# A Minibinder at the Surface of an Erg28-like Protein

The target is an Erg28-like protein from Agaricomycetes.

Target sequence: MSGILSALIPDAPGYLPYWQLLVSVTAIINGLQNFFSMKAARKIYNNVATNEPVTPLQARTFGIWTLTSGVVRWYCAYNIHQKVVYDMTLFTYLLAFAHFSLELLVFRSAKPNPGSMSPVVVSTSSLIWMLTQYDFYVRK

Starting binder sequence: GYDEALSELYDEALELSDEIDDDAEVALRVAELVPEDADADQYAIYAQVVYRFSLYNSTPEVQEALAELRRRAEEARQ

Predicted starting complex, target first:
């Protein structure tokens, strides 16, 4: 038990690695759910007056993107001191923030509700946290 | 107007979807909500929402309900 379980625990200081692990697992689960249900995609892309319906293919494509982001964040939880991994993870949150902000404000495919706002809150909070802790985890 | 009514019905359907896993059942529940004195726009709005819940898992019952809503929308326009 101890050997395998201790290898699953992030070994870096601070709480950010644990947050990355939490967000990564959530993203992997939610990403996979889009292959079996359209509920998440419908709640996010919920402005039916402006857009064609989300199709099952579009939900799966969104799911693959979400899953990919989760995998990158999962690697960050265990490799947070590596500049390249830290930077890649920052970009996954920047891309998420950009995508959802554009769909809410520019393309108007989304209206604010808990489903469309949760990814904005998570991506913004994570981006700010990682930017403020950059020097703490990553050395020049 | 039309867009506001469509959005309101879709939000109601999303709430049903939180409690009902089967999209076909959500679609049928939405179809049952149509007013007896609906006008052409209302029939079209309900048909649009039913259609959006028919994309993943559609049944003969959902297709029949959708066709009936579309037929009534066309009749009301004439």
């Amino acid at each position: 038990m101890s050997g395998i379980l201790s290898a699953l625990i992030p070994d870096a200081p601070g709480y950010l690695p644990y947050w990355q692990l939490l967000v990564s697992v959530t993203a992997i689960i939610n990403g996979l759910q889009n292959f079996f249900s359209m509920k998440a995609a419908r709640k996010i892309y919920n402005n039916v007056a402006t857009n064609e319906p989300v199709t099952p293919l579009q939900a799966r494509t969104f799911g693959i993107w979400t899953l990919t982001s989760g995998v990158v964040r999962w690697y960050c939880a265990y490799n947070i001191h590596q500049k390249v991994v830290y930077d890649m993870t920052l970009f996954t949150y920047l891309l998420a923030f950009a995508h959802f902000s554009l769909e809410l404000l520019v393309f108007r495919s989304a209206k604010p509700n808990p489903g469309s706002m949760s990814p904005v809150v998570v991506s913004t909070s994570s981006l700010i946290w990682m930017l403020t802790q950059y020097d703490f985890y990553v050395r020049k | 107007g039309y867009d506001e009514a469509l959005s309101e019905l879709y939000d109601e359907a999303l709430e049903l979807s939180d409690e009902i896993d089967d999209d076909a059942e959500v679609a049928l529940r939405v179809a049952e909500l149509v007013p007896e004195d609906a006008d052409a726009d209302q029939y079209a709005i309900y048909a649009q929402v039913v259609y959006r819940f028919s994309l993943y898992n559609s049944t003969p019952e959902v297709q029949e309900a959708l066709a009936e809503l579309r037929r009534r929308a066309e009749e009301a326009r004439q």

All structures and binding effects here are computed estimates that await experimental confirmation.

## The three binder helices

The D23V mutant is predicted to show weaker binding than the starting design. The edit removes a negative charge from binder helix 2, but neither design is placed reliably on the target, so contacts cannot explain the difference.

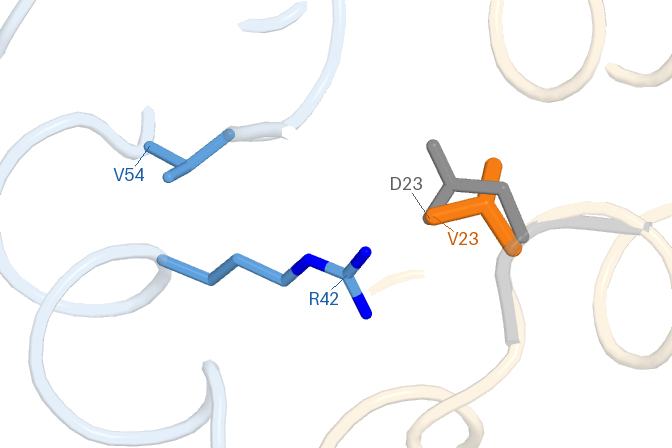
D23V near target Arg42 and Val54, with the old binder overlaid on the new pose (old side chain gray, new one orange, target residues blue). Dashes in these pictures mark polar contacts in a single prediction; the description keeps to bonds found in a majority of the models.

Against the starting design, L6N+D11E+L55R loses on predicted affinity. Leucines in helices 1 and 3 become polar and an acid lengthens, with the binding mode still unresolved.

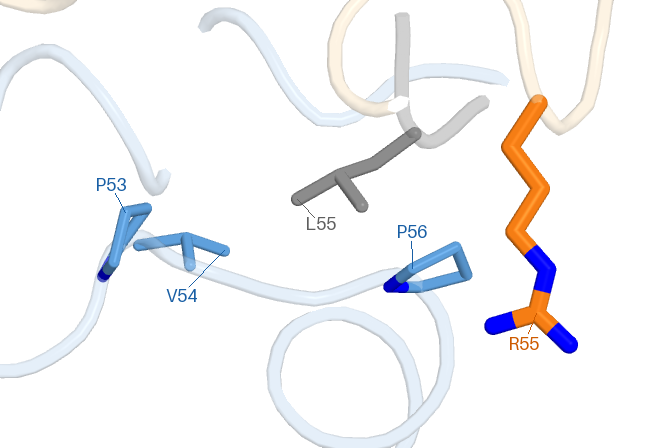
L55R near target Pro53, Val54 and Pro56.

In the L14F mutant, the binder's modelled hold is weaker. An aromatic ring at this helix 1 site does not settle the complex.

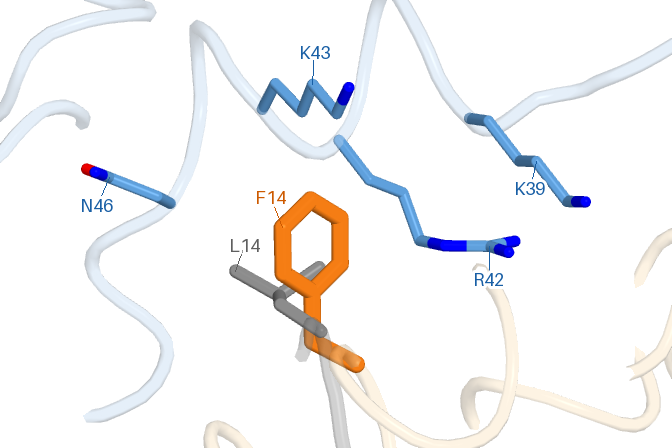
L14F near target Lys39, Arg42, Lys43 and Asn46.

S17A+Y43L is expected to show weaker binding than the starting design. Helices 1 and 3 each lose a hydroxyl, and there are no dependable contacts to interpret.

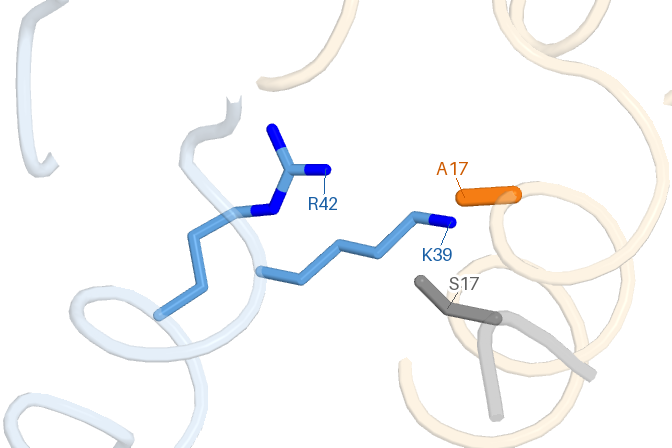
S17A near target Lys39 and Arg42.

L6W+F53A+Y56V loses to the starting design on computed affinity. Helix 1 gains an aromatic side chain while helix 3 gives up two, and the placement stays uncertain.

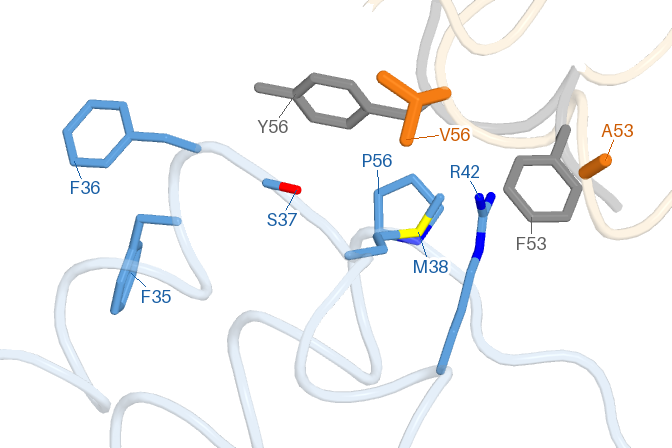
Y56V and F53A near target Phe36, Met38 and Arg42.

With L33R, the predicted hold is essentially unchanged. The new arginine in helix 2 finds no lasting partner on the target and is not kept.

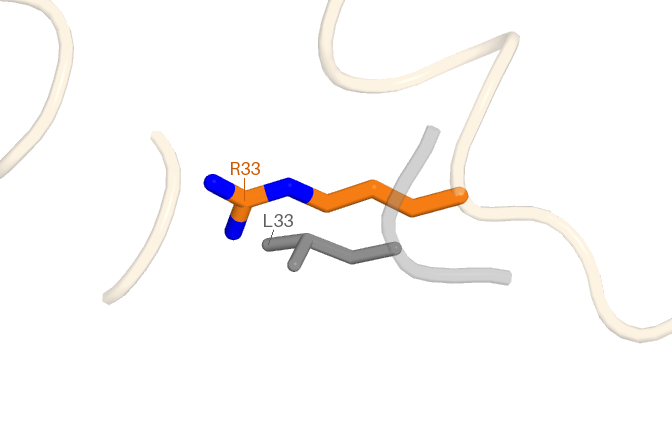
L33R, with no target residue near enough to draw.

## Binder helices 1 and 3

The L6R mutant is predicted to show weaker binding than the starting design, still the best design so far. It adds positive charge to helix 1, but the geometry is too uncertain to supply a reason.

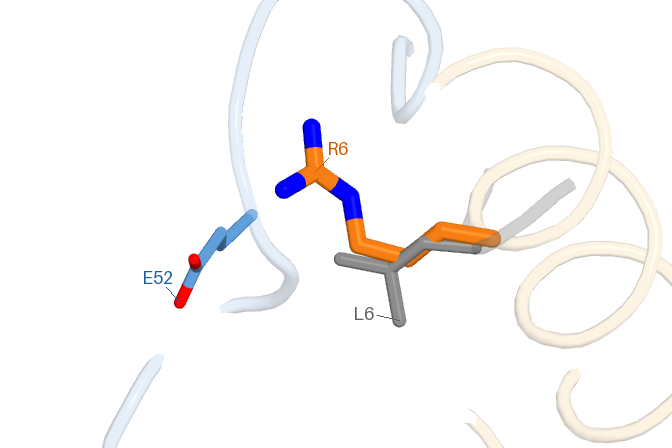
L6R near target Glu52, with the old binder overlaid on the new pose.

Against the starting design, L14E wins on predicted affinity and is carried forward. The binder now adopts a defined position, with its Glu14 in helix 1 forming a salt bridge to target Arg42. That arginine shares a helix with target Lys39 and Lys43, and an acid plausibly helps orient the binder against this basic patch.

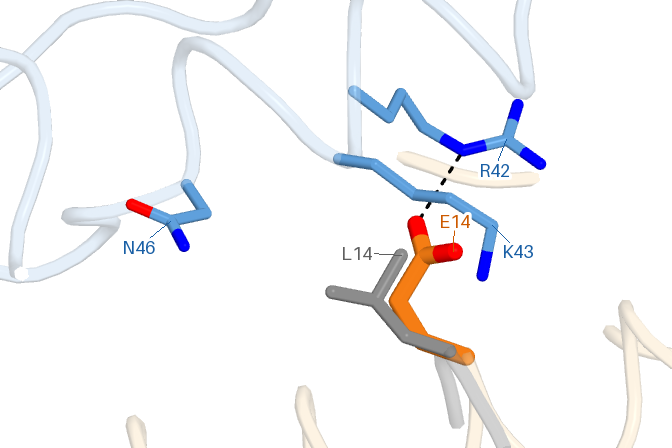
L14E near target Arg42, Lys43 and Asn46.

In the Y56G mutant, the modelled hold is stronger, and the edit is kept. Binder Tyr56, in helix 3, lies against target Phe36 and Met38 and hydrogen-bonds to the Phe36 backbone, whereas glycine only grazes Met38. Binder Asp3, Tyr51 and Arg52 also lose contacts with target Ala49, Pro53 and the Asn51 backbone, respectively. These losses do not explain the improvement, though removing the ring may let the binder sit more comfortably.

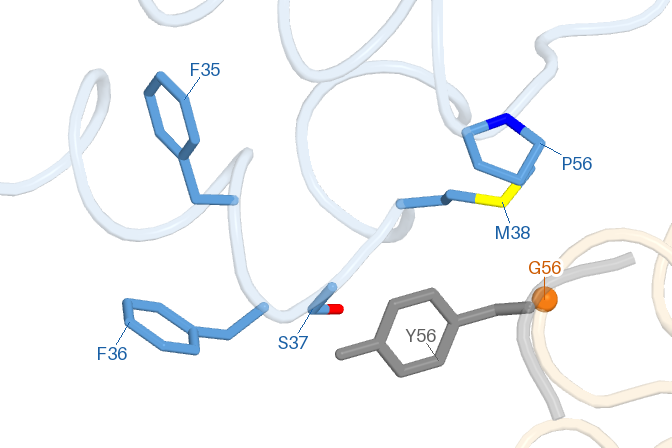
Y56G near target Phe36, Met38 and Pro56.

## Around target Lys39, Arg42 and Val48

S17M is expected to show weaker binding than the best design so far. In helix 1, binder Ser17 hydrogen-bonds to target Arg42 and, through its own backbone, to target Lys39. Methionine keeps the backbone bond and leans on Lys39, and binder Asp3 regains target Ala49, but the bond to Arg42 disappears. A small polar side chain seems to fit here better than a long nonpolar one.

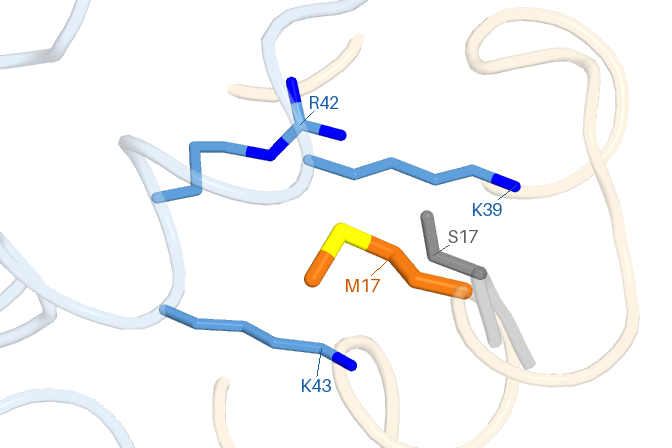
S17M near target Lys39, Arg42 and Lys43.

Against the best design so far, D18Y+R52N loses on computed affinity. In helix 1, binder residue 18 trades a salt bridge with target Lys43 for packing against Lys39. In helix 3, binder Arg52 reaches a target loop, hydrogen-bonding to Asn51 and the Val48 backbone while resting on Val48 and Pro53. The shorter asparagine only skims this surface.

The bridge from binder Glu14 to target Arg42 also goes, as do hydrogen bonds from binder Ser17 and Ile20. New links from binder Asp11 to target Lys111 and from binder Gln48 to target Val48 apparently fail to compensate, though neither edit can be blamed alone.

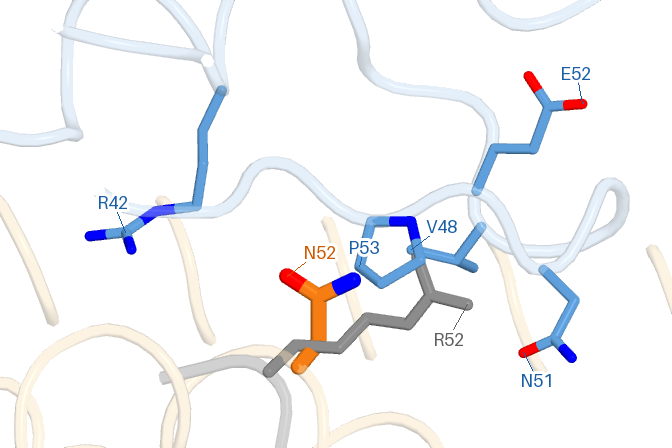
R52N near target Arg42, Val48, Asn51 and Pro53.

In the L6A+R29E+F53W mutant, the predicted hold is stronger, and all three edits are carried forward. Binder Ala6 meets target Val48 as the leucine does, binder Trp53 takes over the phenylalanine's contact with target Arg42, and binder residue 29 has no persistent partner in either form. Elsewhere, binder Tyr10 gains a hydrogen bond to the target's Arg42 backbone and a contact with its Asn46, while binder Glu14 exchanges its salt bridge for a bond to the target's Lys43 backbone. A broad indole ring generally suits an arginine neighbor, but its contribution is not isolated here.

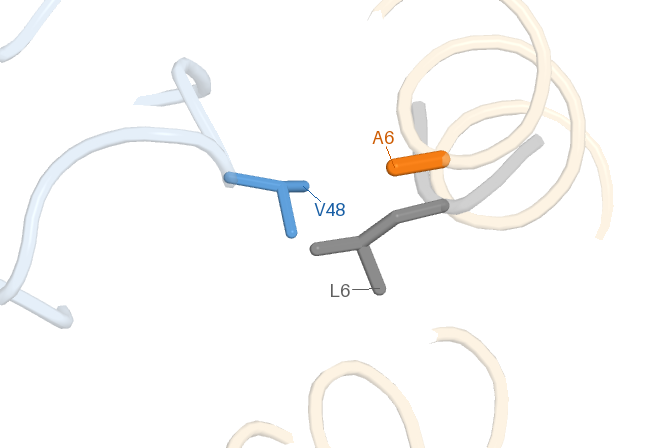
L6A beside target Val48.

The S17V mutant is predicted to show far weaker binding than the best design so far. Binder Ser17 has a backbone hydrogen bond to target Lys39, and with valine the whole complex loses its defined arrangement. Valine has the same backbone groups, so its branched side chain may crowd a close approach, consistent with the setback for methionine.

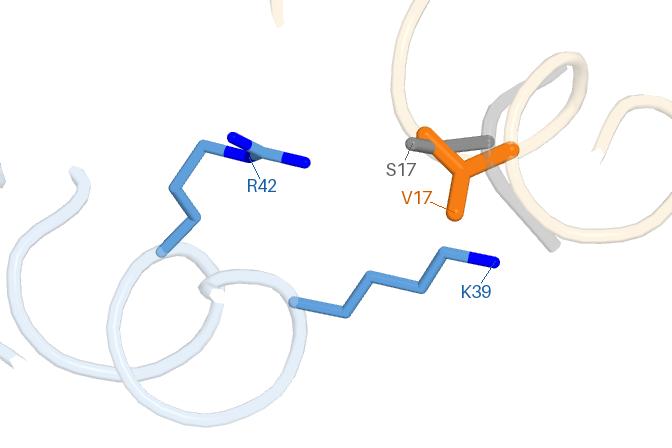
S17V near target Lys39 and Arg42, with the mutant overlaid on the earlier design's pose.

Against the best design so far, E14M+V49I wins on predicted affinity, and both edits stay. Binder Met14 gives up the glutamate's hydrogen bond to the target's Lys43 backbone but lies against both Arg42 and Lys43. Binder Ile49 brushes target Val48, where the valine has no regular contact.

Binder Asp18 moves its salt bridge from target Lys43 to Lys39, which loses its links to binder Ser17 and Asp21, and the backbone of binder Arg52 gains a bond to target Arg42. Flexible methionine may suit the hydrocarbon stems of the basic residues, although either edit could supply the gain.

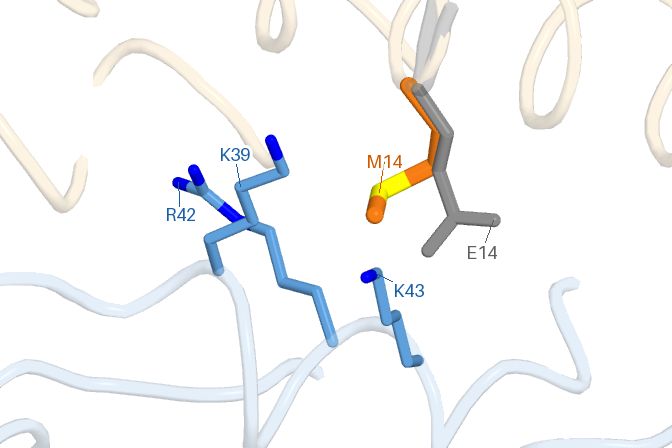
E14M near target Lys39, Arg42 and Lys43.

## The target's basic helix and adjoining loop

In the Y10M+D18N mutant, the modelled hold is far weaker, and the binder no longer has a clear placement. One edit removes the ring of binder Tyr10, a residue that contacts target Arg42, Asn46 and Val48 and bonds to the Arg42 backbone. The other neutralizes the acid paired with target Lys39. Either loss, or both, could be responsible.

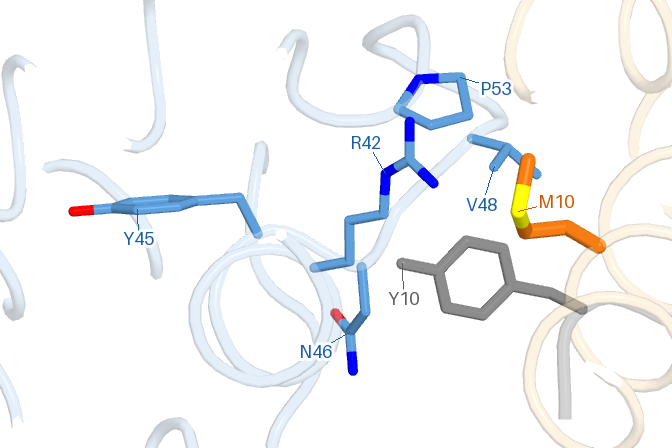
Y10M near target Arg42, Asn46 and Val48.

R52K is expected to show weaker binding than the best design so far. Binder Lys52 retains the backbone bond to target Arg42 and the packing against target Val48, but loses target Pro53 and shifts its other hydrogen bond from the Val48 backbone to that of target Thr50. Binder Gln48 and Ile49 add loop contacts, evidently too little to make up for it. Since charge is preserved, arginine's reach and flat guanidinium group probably matter.

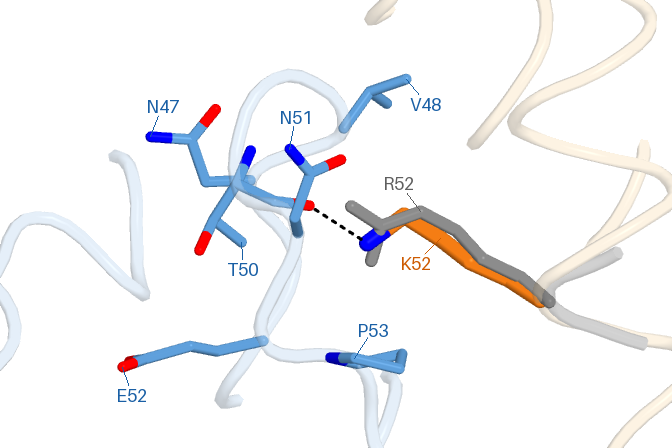
R52K near target Val48, Thr50, Asn51 and Pro53.

Against the best design so far, M14K loses heavily on computed affinity. Methionine's fit against target Arg42 and Lys43 gives way to an unresolved complex. Lysine is similar in length, so repulsion from the basic patch is a likely cause.

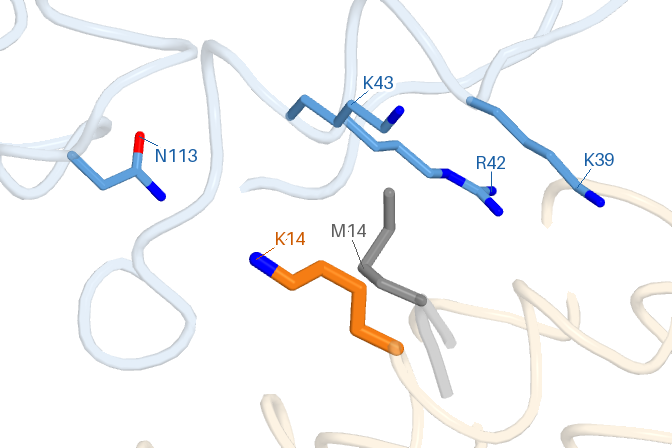
M14K near target Lys39, Arg42, Lys43 and Asn113.

In the M14Q+R52K+L55F mutant, the predicted hold is far weaker, and no reliable arrangement emerges. The edits put a polar amide opposite target Arg42 and Lys43 and replace binder Arg52 and Leu55, which both rest on target Pro53. R52K alone costs less, suggesting that one or both of the other edits add to the damage.

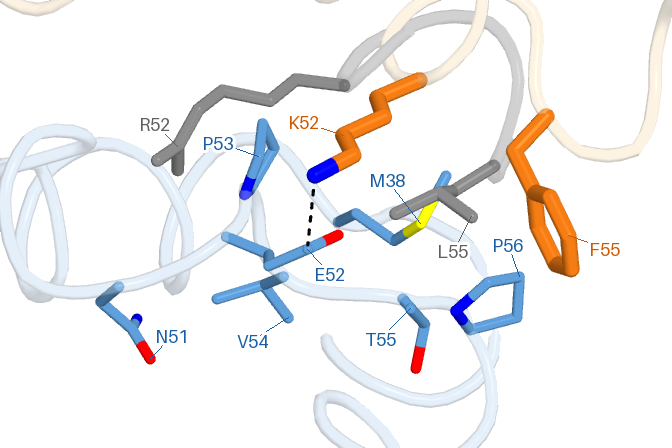
R52K and L55F near target Met38, Asn51, Pro53 and Pro56.

## The interface as a whole

The best design overall is L6A+L14M+R29E+V49I+F53W+Y56G, with position 14 reached by way of glutamate. It is predicted to bind far better than the starting design, through a confidently modelled interface.

Final binder sequence: GYDEAASELYDEAMELSDEIDDDAEVALEVAELVPEDADADQYAIYAQIVYRWSLGNSTPEVQEALAELRRRAEEARQ

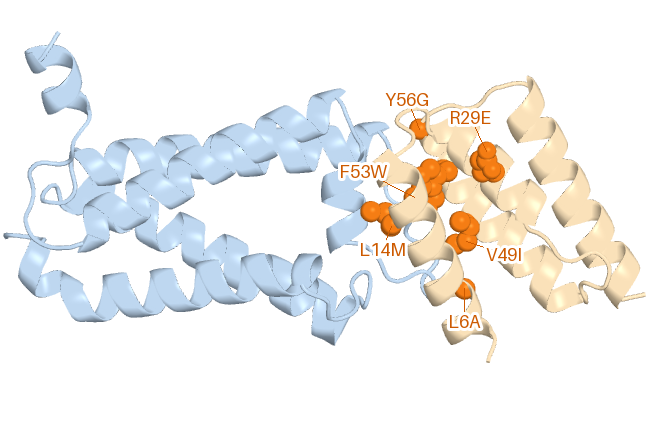
The final complex, with the target pale blue, the binder pale orange and side chains that differ from the start as orange spheres.

The predictions favor a binder that surrounds target Arg42 with aromatic and flexible nonpolar side chains, here Tyr10, Trp53 and Met14. Acids complete the match to the basic helix, with binder Asp18 pairing with target Lys39 and binder Asp23 with target Arg42. Along the adjoining loop, the models favor arginine at binder position 52, spanning target Val48 and Pro53, accompanied by binder Gln48 on the valine and Leu55 on the proline. Support for binder Tyr10, Asp18, Trp53 and Leu55 comes only from contacts and combined edits, and for Gln48 from contacts alone.

Small residues are preferred at binder positions 17 and 56, serine and glycine respectively. The predictions argue against positive charge at position 14, bulkier nonpolar side chains at 17, valine in place of the acid at 23, and even a conservative lysine at 52.